The target is RecX, a bacterial protein that regulates the recombinase RecA. Its site is a mostly helical surface with connecting loops, where hydrophobic and aromatic side chains lie among charged ones.

Target sequence: MVQRYRRAPTSKSPKQPNQQKSDPWAYLMLLLRYRPRSIAEARQRMTEQGFDHDMIEAAIQQAVATDQLDDAAFAKLWVRDRMWHHPLSRAAISQELRGKGIHPDLISGTLSSEYPAVREIELATGLAEERIRRIRGISPDKRRNRLMAFLARRGFSQNLIYQVVKTVEKDLDHDD

The starting design is a 65-residue minibinder: MSRRIRRLERRYRGGYGFDLAKHSIFSEKADNLPPITEEALKQEPLTLKERLELHEAALEAHRRQ

Computed backbone of the complex, before any changes:
């Protein structure tokens, strides 16, 4: 009896989820349907799936040619998304993008255009203003220390933290 | 929102309601979304240019509220 087996068609066609895991192009398209990926993440995920190196690089090259993988666009989207949903320092976002395998020059250029230093001050100030209202029942010195620790966990530099906390405390003292 | 942006949003969501202004596309929850519909599987993913355009339009619309 001839045993039937499944053979993936060309890698360009989307497929049902189970077939997509055996076809490098279908698998890559599945990854990209969930969210944007860096080239390094796409390569890592396809390597973990067990695809051959030449197959992985061919699929990546095709996805780059169709504008479905693009580290420059990925970095812009990442920075914009973080600034809106979870503000972090420029340094912290740079570290995240390095972990995604984005080239340092591209990271630096993206931050210069999308998250300039004046925006970092504004976002840190807004975070501090919101946070300080939730710190209650302690001395102003302890409140300051907790606020500074909160901003430090977000990766802001000590110089920026000092400037922001001084501003927010002054504004709080003048609120009626 | 323009007709082009609404068309891009439908392709991005795959038929689900997903508010880009309220939900990070890079959160752990974005990896736990319901399975992509059969109709969404028939279409190629959005290009990065289209994703940037959609993301900008969604955030701009939210700011004007």
């Amino acid at each position: 009896m001839v045993q039937r087996y499944r053979r993936a068609p060309t890698s360009k066609s989307p497929k049902q989820p189970n077939q997509q895991k055996s076809d490098p192009w279908a698998y890559l398209m599945l990854l990209l349907r969930y969210r944007p990926r860096s080239i390094a993440e796409a390569r890592q995920r396809m390597t973990e799936q067990g695809f051959d190196h030449d197959m992985i690089e061919a699929a990546i090259q095709q996805a780059v040619a169709t504008d479905q993988l693009d580290d420059a666009a990925f970095a812009k989207l990442w920075v914009r998304d973080r600034m809106w949903h979870h503000p972090l320092s420029r340094a912290a976002i740079s570290q995240e993008l390095r972990g995604k395998g984005i080239h340092p020059d591209l990271i630096s250029g993206t931050l210069s255009s999308e998250y300039p230093a004046v925006r970092e001050i504004e976002l840190a100030t807004g975070l501090a203003e919101e946070r300080i209202r939730r710190i209650r029942g302690i001395s102003p010195d302890k409140r300051r220390n907790r606020l500074m620790a909160f901003l430090a966990r977000r990766g802001f530099s000590q110089n920026l933290i000092y400037q922001v906390v001084k501003t927010v405390e002054k504004d709080l003292d003048h609120d009626d | 929102m323009s007709r082009r942006i609404r068309r891009l949003e439908r392709r991005y969501r795959g038929g689900y309601g997903f508010d880009l202004a309220k939900h990070s596309i890079f959160s752990e929850k974005a990896d736990n979304l319901p399975p992509i519909t059969e109709e969404a599987l028939k279409q190629e993913p959005l290009t990065l240019k289209e994703r940037l355009e959609l993301h900008e339009a969604a955030l701009e619309a939210h700011r004007r509220q």

All effects on binding described here are predictions from computed structures, as none of these binders has been made or assayed. Each design mutates the running best, which at first is the starting sequence.

## Design 1: K42H

What does K42H do in the binder's third helix? The modelled interface is about the same, so the mutation is not kept. Neither lysine nor histidine holds a lasting contact with RecX, which probably explains the indifference.

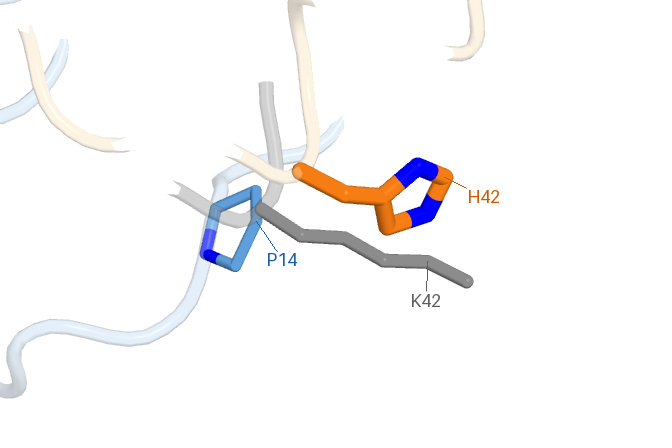
K42H near RecX's P14, with the old side chain gray, the new one orange and target residues blue. Dashes in these pictures mark polar contacts in a single prediction; the text follows the consensus of the predictions, so the two can differ.

## Design 2: L52F

How does L52F fare in the fourth helix? It leaves the modelled interface essentially unchanged, and leucine stays. Both side chains rest against RecX's A73, K76 and L77, so the larger ring finds no new partner.

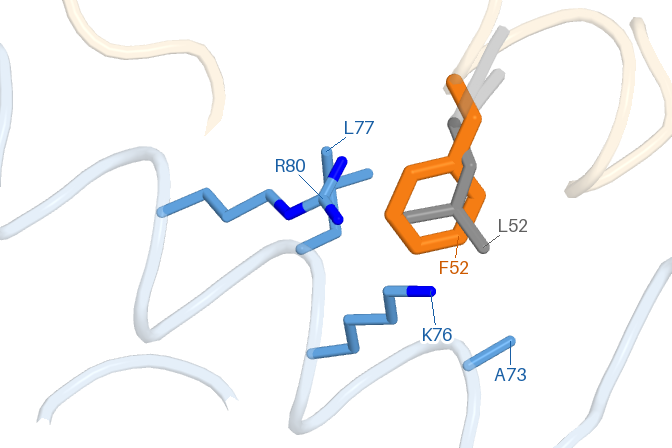
L52F beside RecX's A73, K76, L77 and R80.

## Design 3: L48M

What follows from L48M, at the start of the fourth helix? The modelled interface improves, and this becomes the running best. Leucine lies against RecX's D67, Q68, D70 and A73, with a backbone hydrogen bond to D67. Methionine keeps all of these and also reaches the target's P36, L69 and F74. Its longer, unbranched side chain appears to fit further into this hydrophobic patch.

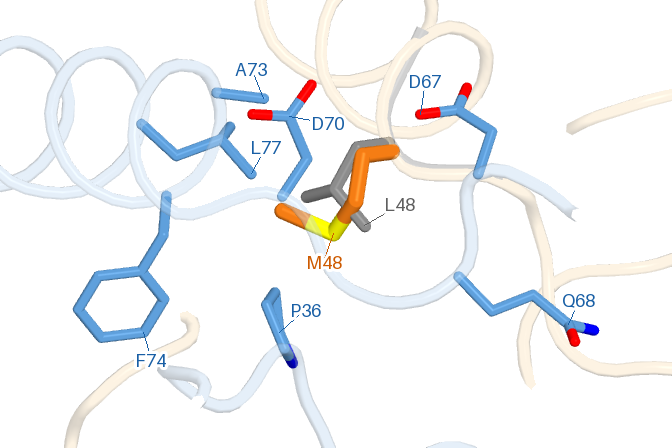
L48M among RecX's P36, D67, Q68, D70, A73, F74 and L77.

## Design 4: D31P

What happens with D31P in the second helix? The modelled interface holds roughly level, and aspartate is retained. Proline gives up salt bridges to RecX's R35 and R37, but the binder's E28 now pairs with that same R35, which may offset the loss.

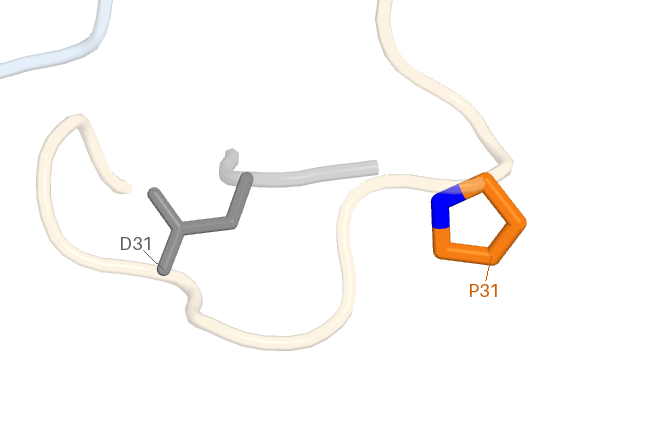
D31P, with the old binder laid onto the new pose and no target residue near enough to draw.

## Design 5: I36P

How does I36P fare in the loop before the third helix? The modelled interface improves, making L48M/I36P the running best. Isoleucine touches RecX's R33 and Y34, and proline adds the target's L30. Elsewhere, some hydrogen bonds give way to new backbone-to-backbone ones, from the binder's R13 to RecX's R33 and Y34, and from the binder's G14 to RecX's R33. Proline restricts the backbone and may settle the binder into a shape that suits this pairing.

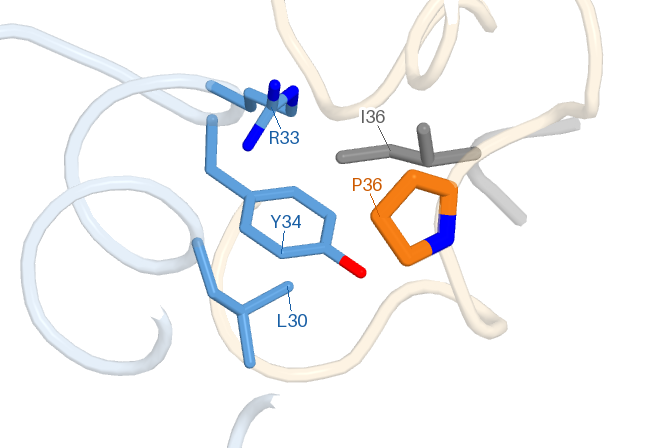
I36P beside RecX's L30, R33 and Y34.

## Design 6: H55D

What does H55D do midway along the fourth helix? The modelled interface deteriorates. Histidine lies against RecX's L77, R80 and D81. Aspartate keeps L77 and forms a salt bridge with R80, but loses D81. The new charge pair apparently cannot make up for removing the ring and placing an acid near the target's D81.

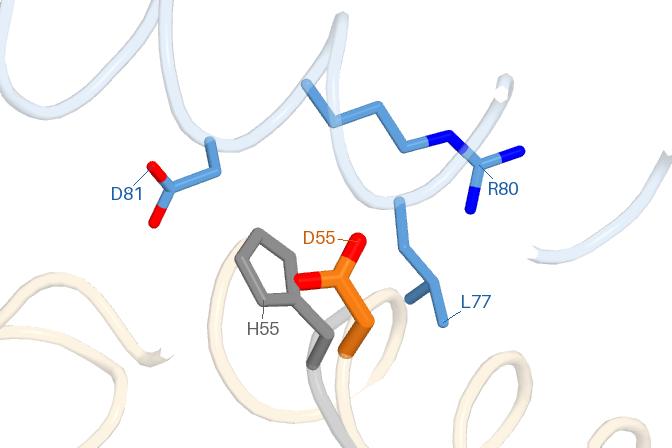
H55D beside RecX's L77, R80 and D81.

## Design 7: L46I

What comes of L46I, in the loop before the fourth helix? It makes the modelled interface deteriorate. Either side chain only grazes RecX's Q68, but the backbone pairing of the binder's R13 and G14 with the target disappears. Isoleucine branches closer to the backbone and may shift the loop, though the local contacts offer no explanation.

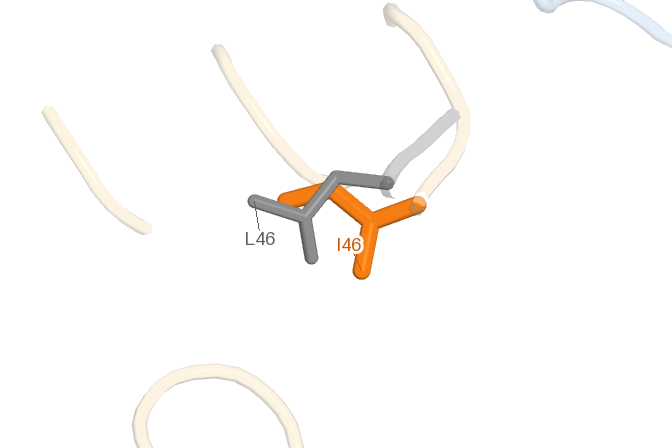
L46I, with no target residue near enough to draw.

## Design 8: R51Q

How does the fourth helix take R51Q? Here the modelled interface deteriorates. Arginine donates a hydrogen bond to the backbone of RecX's L32 and lies along the target's P36 and L77. Glutamine retains only the P36 contact, probably because it is too short to span these partners. The backbone pairing of the binder's R13 and G14 is also lost.

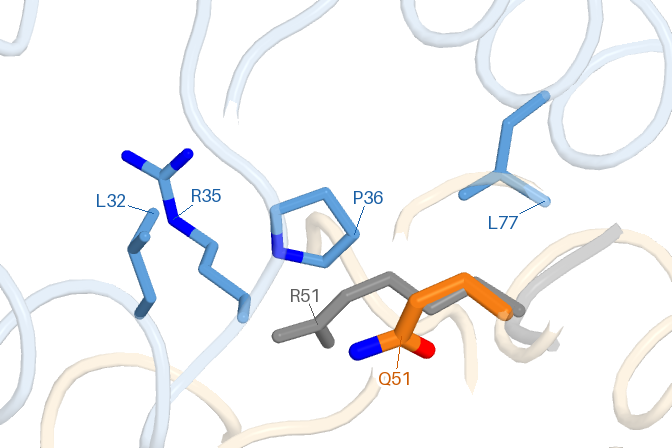
R51Q among RecX's L32, R35, P36 and L77.

## Design 9: E44D

What is the effect of E44D, in the loop after the third helix? The modelled interface deteriorates. Glutamate brushes RecX's M29, R33 and Q68, and the shorter aspartate no longer reaches M29. Such faint contacts explain little, and the accompanying loss of the binder's R13 and G14 backbone bonds may matter more.

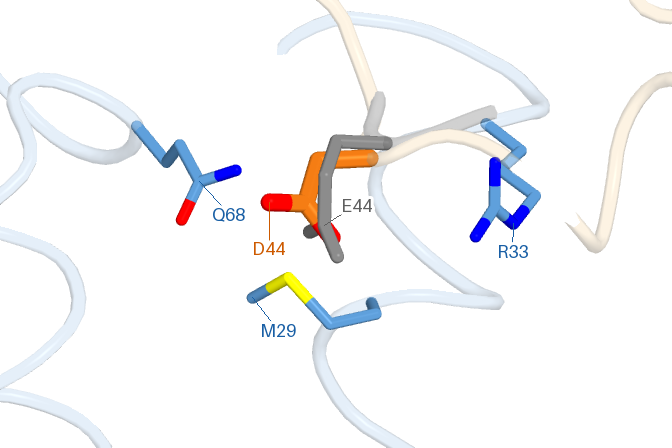
E44D near RecX's M29, R33 and Q68.

## Design 10: A21G

What does A21G do in the loop before the second helix? With glycine, the modelled interface deteriorates. The backbone hydrogen bond to RecX's W84 survives, but those from the binder's R13 and G14 do not. Glycine's extra freedom plausibly loosens the loop.

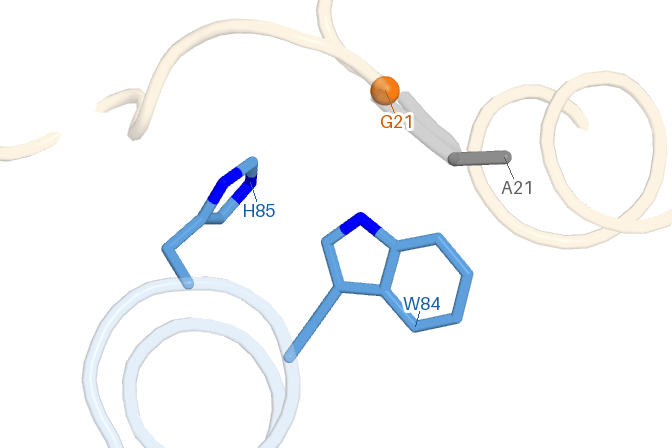
A21G beside RecX's W84 and H85.

## Design 11: R63E

How does R63E fare near the end of the fourth helix? The modelled interface deteriorates on reversing the charge. Both side chains touch RecX's W84, so the contacts alone do not say why. An aromatic face generally favors a cation over an anion, which could give arginine the advantage.

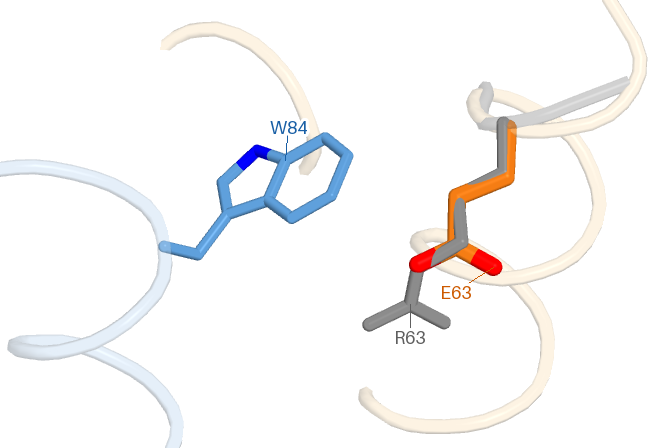
R63E beside RecX's W84.

## Design 12: H23N

What follows from H23N, in the loop leading to the second helix? The modelled interface deteriorates. Both residues hydrogen-bond to RecX's H85 through their backbone, and no other contact changes, so the cause is unclear.

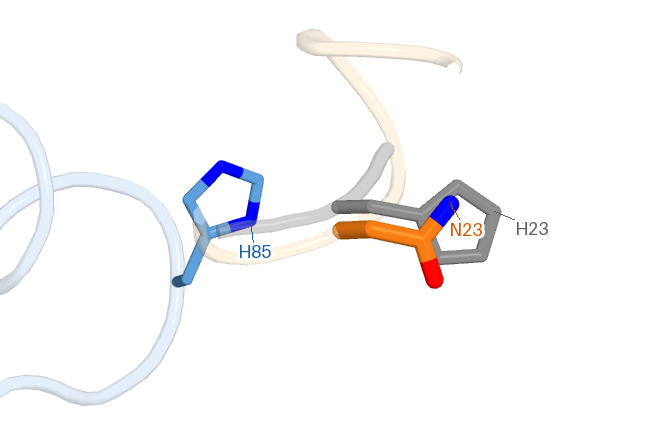
H23N beside RecX's H85.

## Design 13: F26Y

What happens with F26Y, further along that loop? Adding the hydroxyl makes the modelled interface deteriorate. Either ring sits among RecX's P36, F74, L77, W78 and D81. This pocket is largely hydrophobic, so tyrosine probably pays for burying a polar group without gaining a hydrogen bond.

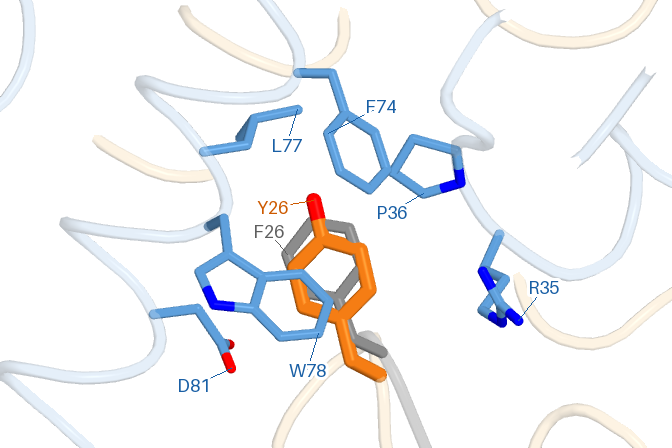
F26Y among RecX's R35, P36, F74, L77, W78 and D81.

## Design 14: P35M

How does the loop after the second helix take P35M? The modelled interface deteriorates. Proline only skims RecX's Y34, whereas methionine settles against the target's L30, yet the binder's R13 and G14 lose their backbone bonds. Proline's rigidity may be worth more here than the added contact.

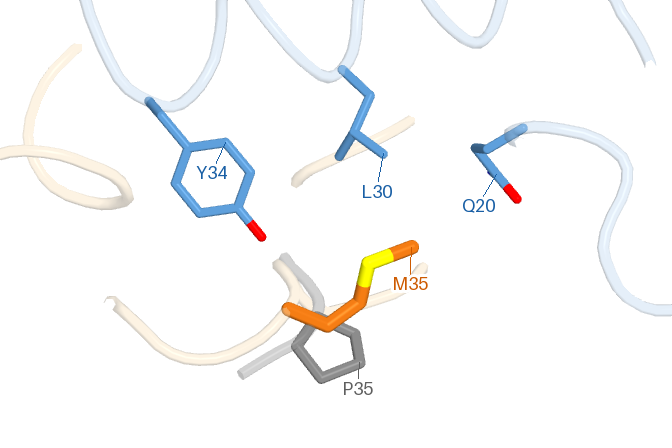
P35M near RecX's Q20, L30 and Y34.

## Design 15: M48L

What does M48L, restoring the fourth helix's original leucine, do alongside I36P? The modelled interface deteriorates with the reversion. Leucine keeps the backbone bond to RecX's D67 and touches Q68, but loses the target's P36, L69 and F74. The binder's R13 and G14 bonds go too. This supports the idea that methionine's reach matters with or without I36P.

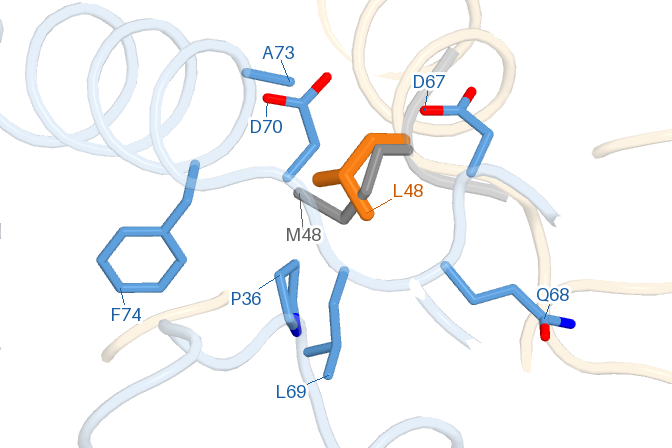
M48L among RecX's P36, D67, Q68, L69, D70, A73 and F74.

## Design 16: H55F

What comes of H55F in the fourth helix? The modelled interface deteriorates. Phenylalanine meets RecX's L77, R80 and D81 just as histidine does, but the binder's R13, H23 and D31 lose links to the target's Y34, H85 and R45, respectively. Taken with H55D, this suggests that the partly charged patch prefers a ring that is also polar.

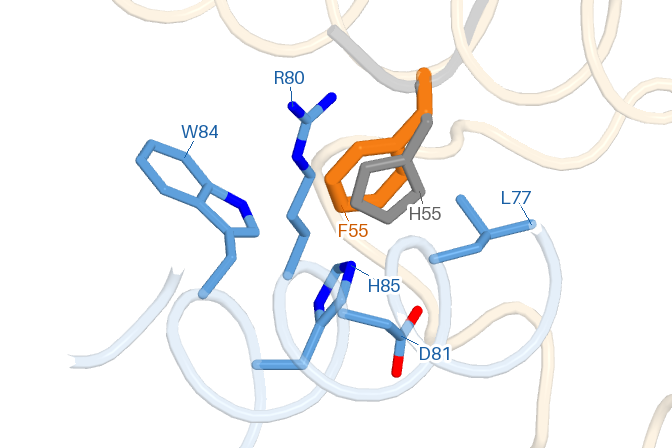
H55F near RecX's L77, R80, D81, W84 and H85.

## Design 17: R63H

How does R63H fare near the binder's C-terminus? It causes the modelled interface to deteriorate. Histidine fails to hold arginine's contact with RecX's W84, and the binder's H55 slips off the target's D81. Together with R63E, this points to a long, positive side chain as the better partner for the tryptophan.

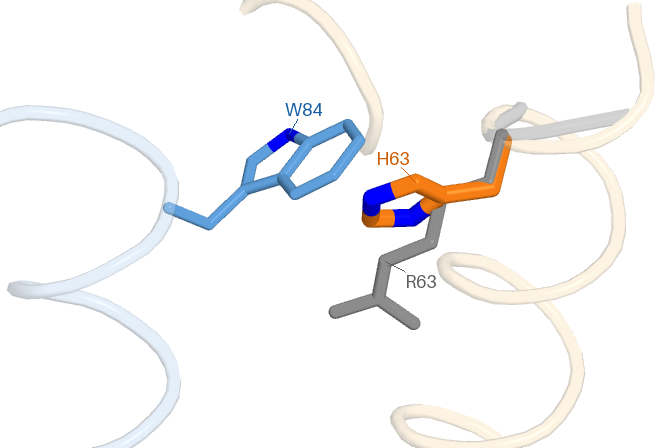
R63H near RecX's W84.

## Design 18: E28K

What is the effect of E28K in the second helix? The modelled interface deteriorates. Glutamate forms a salt bridge with RecX's K100, whereas lysine finds no lasting partner, plausibly because like charges repel. The binder's R13 and G14 backbone bonds vanish as well.

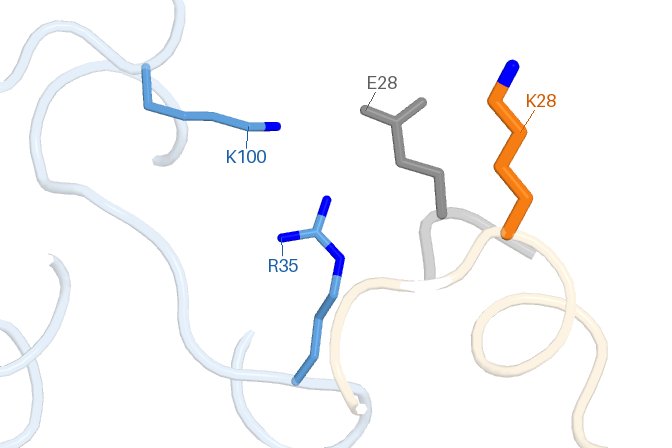
E28K near RecX's R35 and K100.

## The overall best

The best design is L48M/I36P: MSRRIRRLERRYRGGYGFDLAKHSIFSEKADNLPPPTEEALKQEPLTMKERLELHEAALEAHRRQ

Its modelled interface is confidently predicted and improves greatly on that of the starting design.

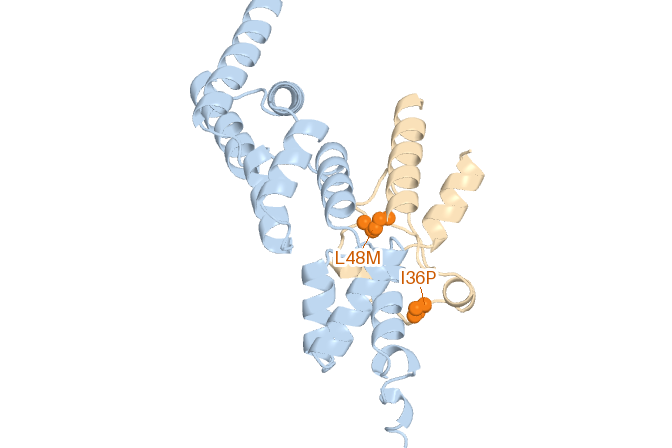
The final complex, with RecX pale blue, the binder pale orange and the side chains from L48M/I36P as orange spheres.

## What RecX wants from a binder

The predictions favor hydrophobic side chains around RecX's P36 and F74: methionine over leucine at binder position 48, and phenylalanine over tyrosine at 26. They also favor proline at binder position 36, against the target's L30, R33 and Y34.

Along the binder's fourth helix, the preferred residues are a long R51 reaching the backbone of RecX's L32, a polar H55 ring beside RecX's L77, R80 and D81, and a positive R63 against RecX's W84. An acid at binder position 28 suits the target's K100. Binder positions 31, 42 and 52 tolerate the substitutions tried, without benefit.

The predictions disfavor reversing the charge at binder positions 28 and 63. They also disfavor the loop mutations A21G, H23N, P35M, E44D and L46I, although those side chains do little directly at the interface. All of these loop mutations except H23N lose the backbone pairing of the binder's R13 and G14 with RecX, so loop shape appears to deserve as much care as the side chains that meet the target.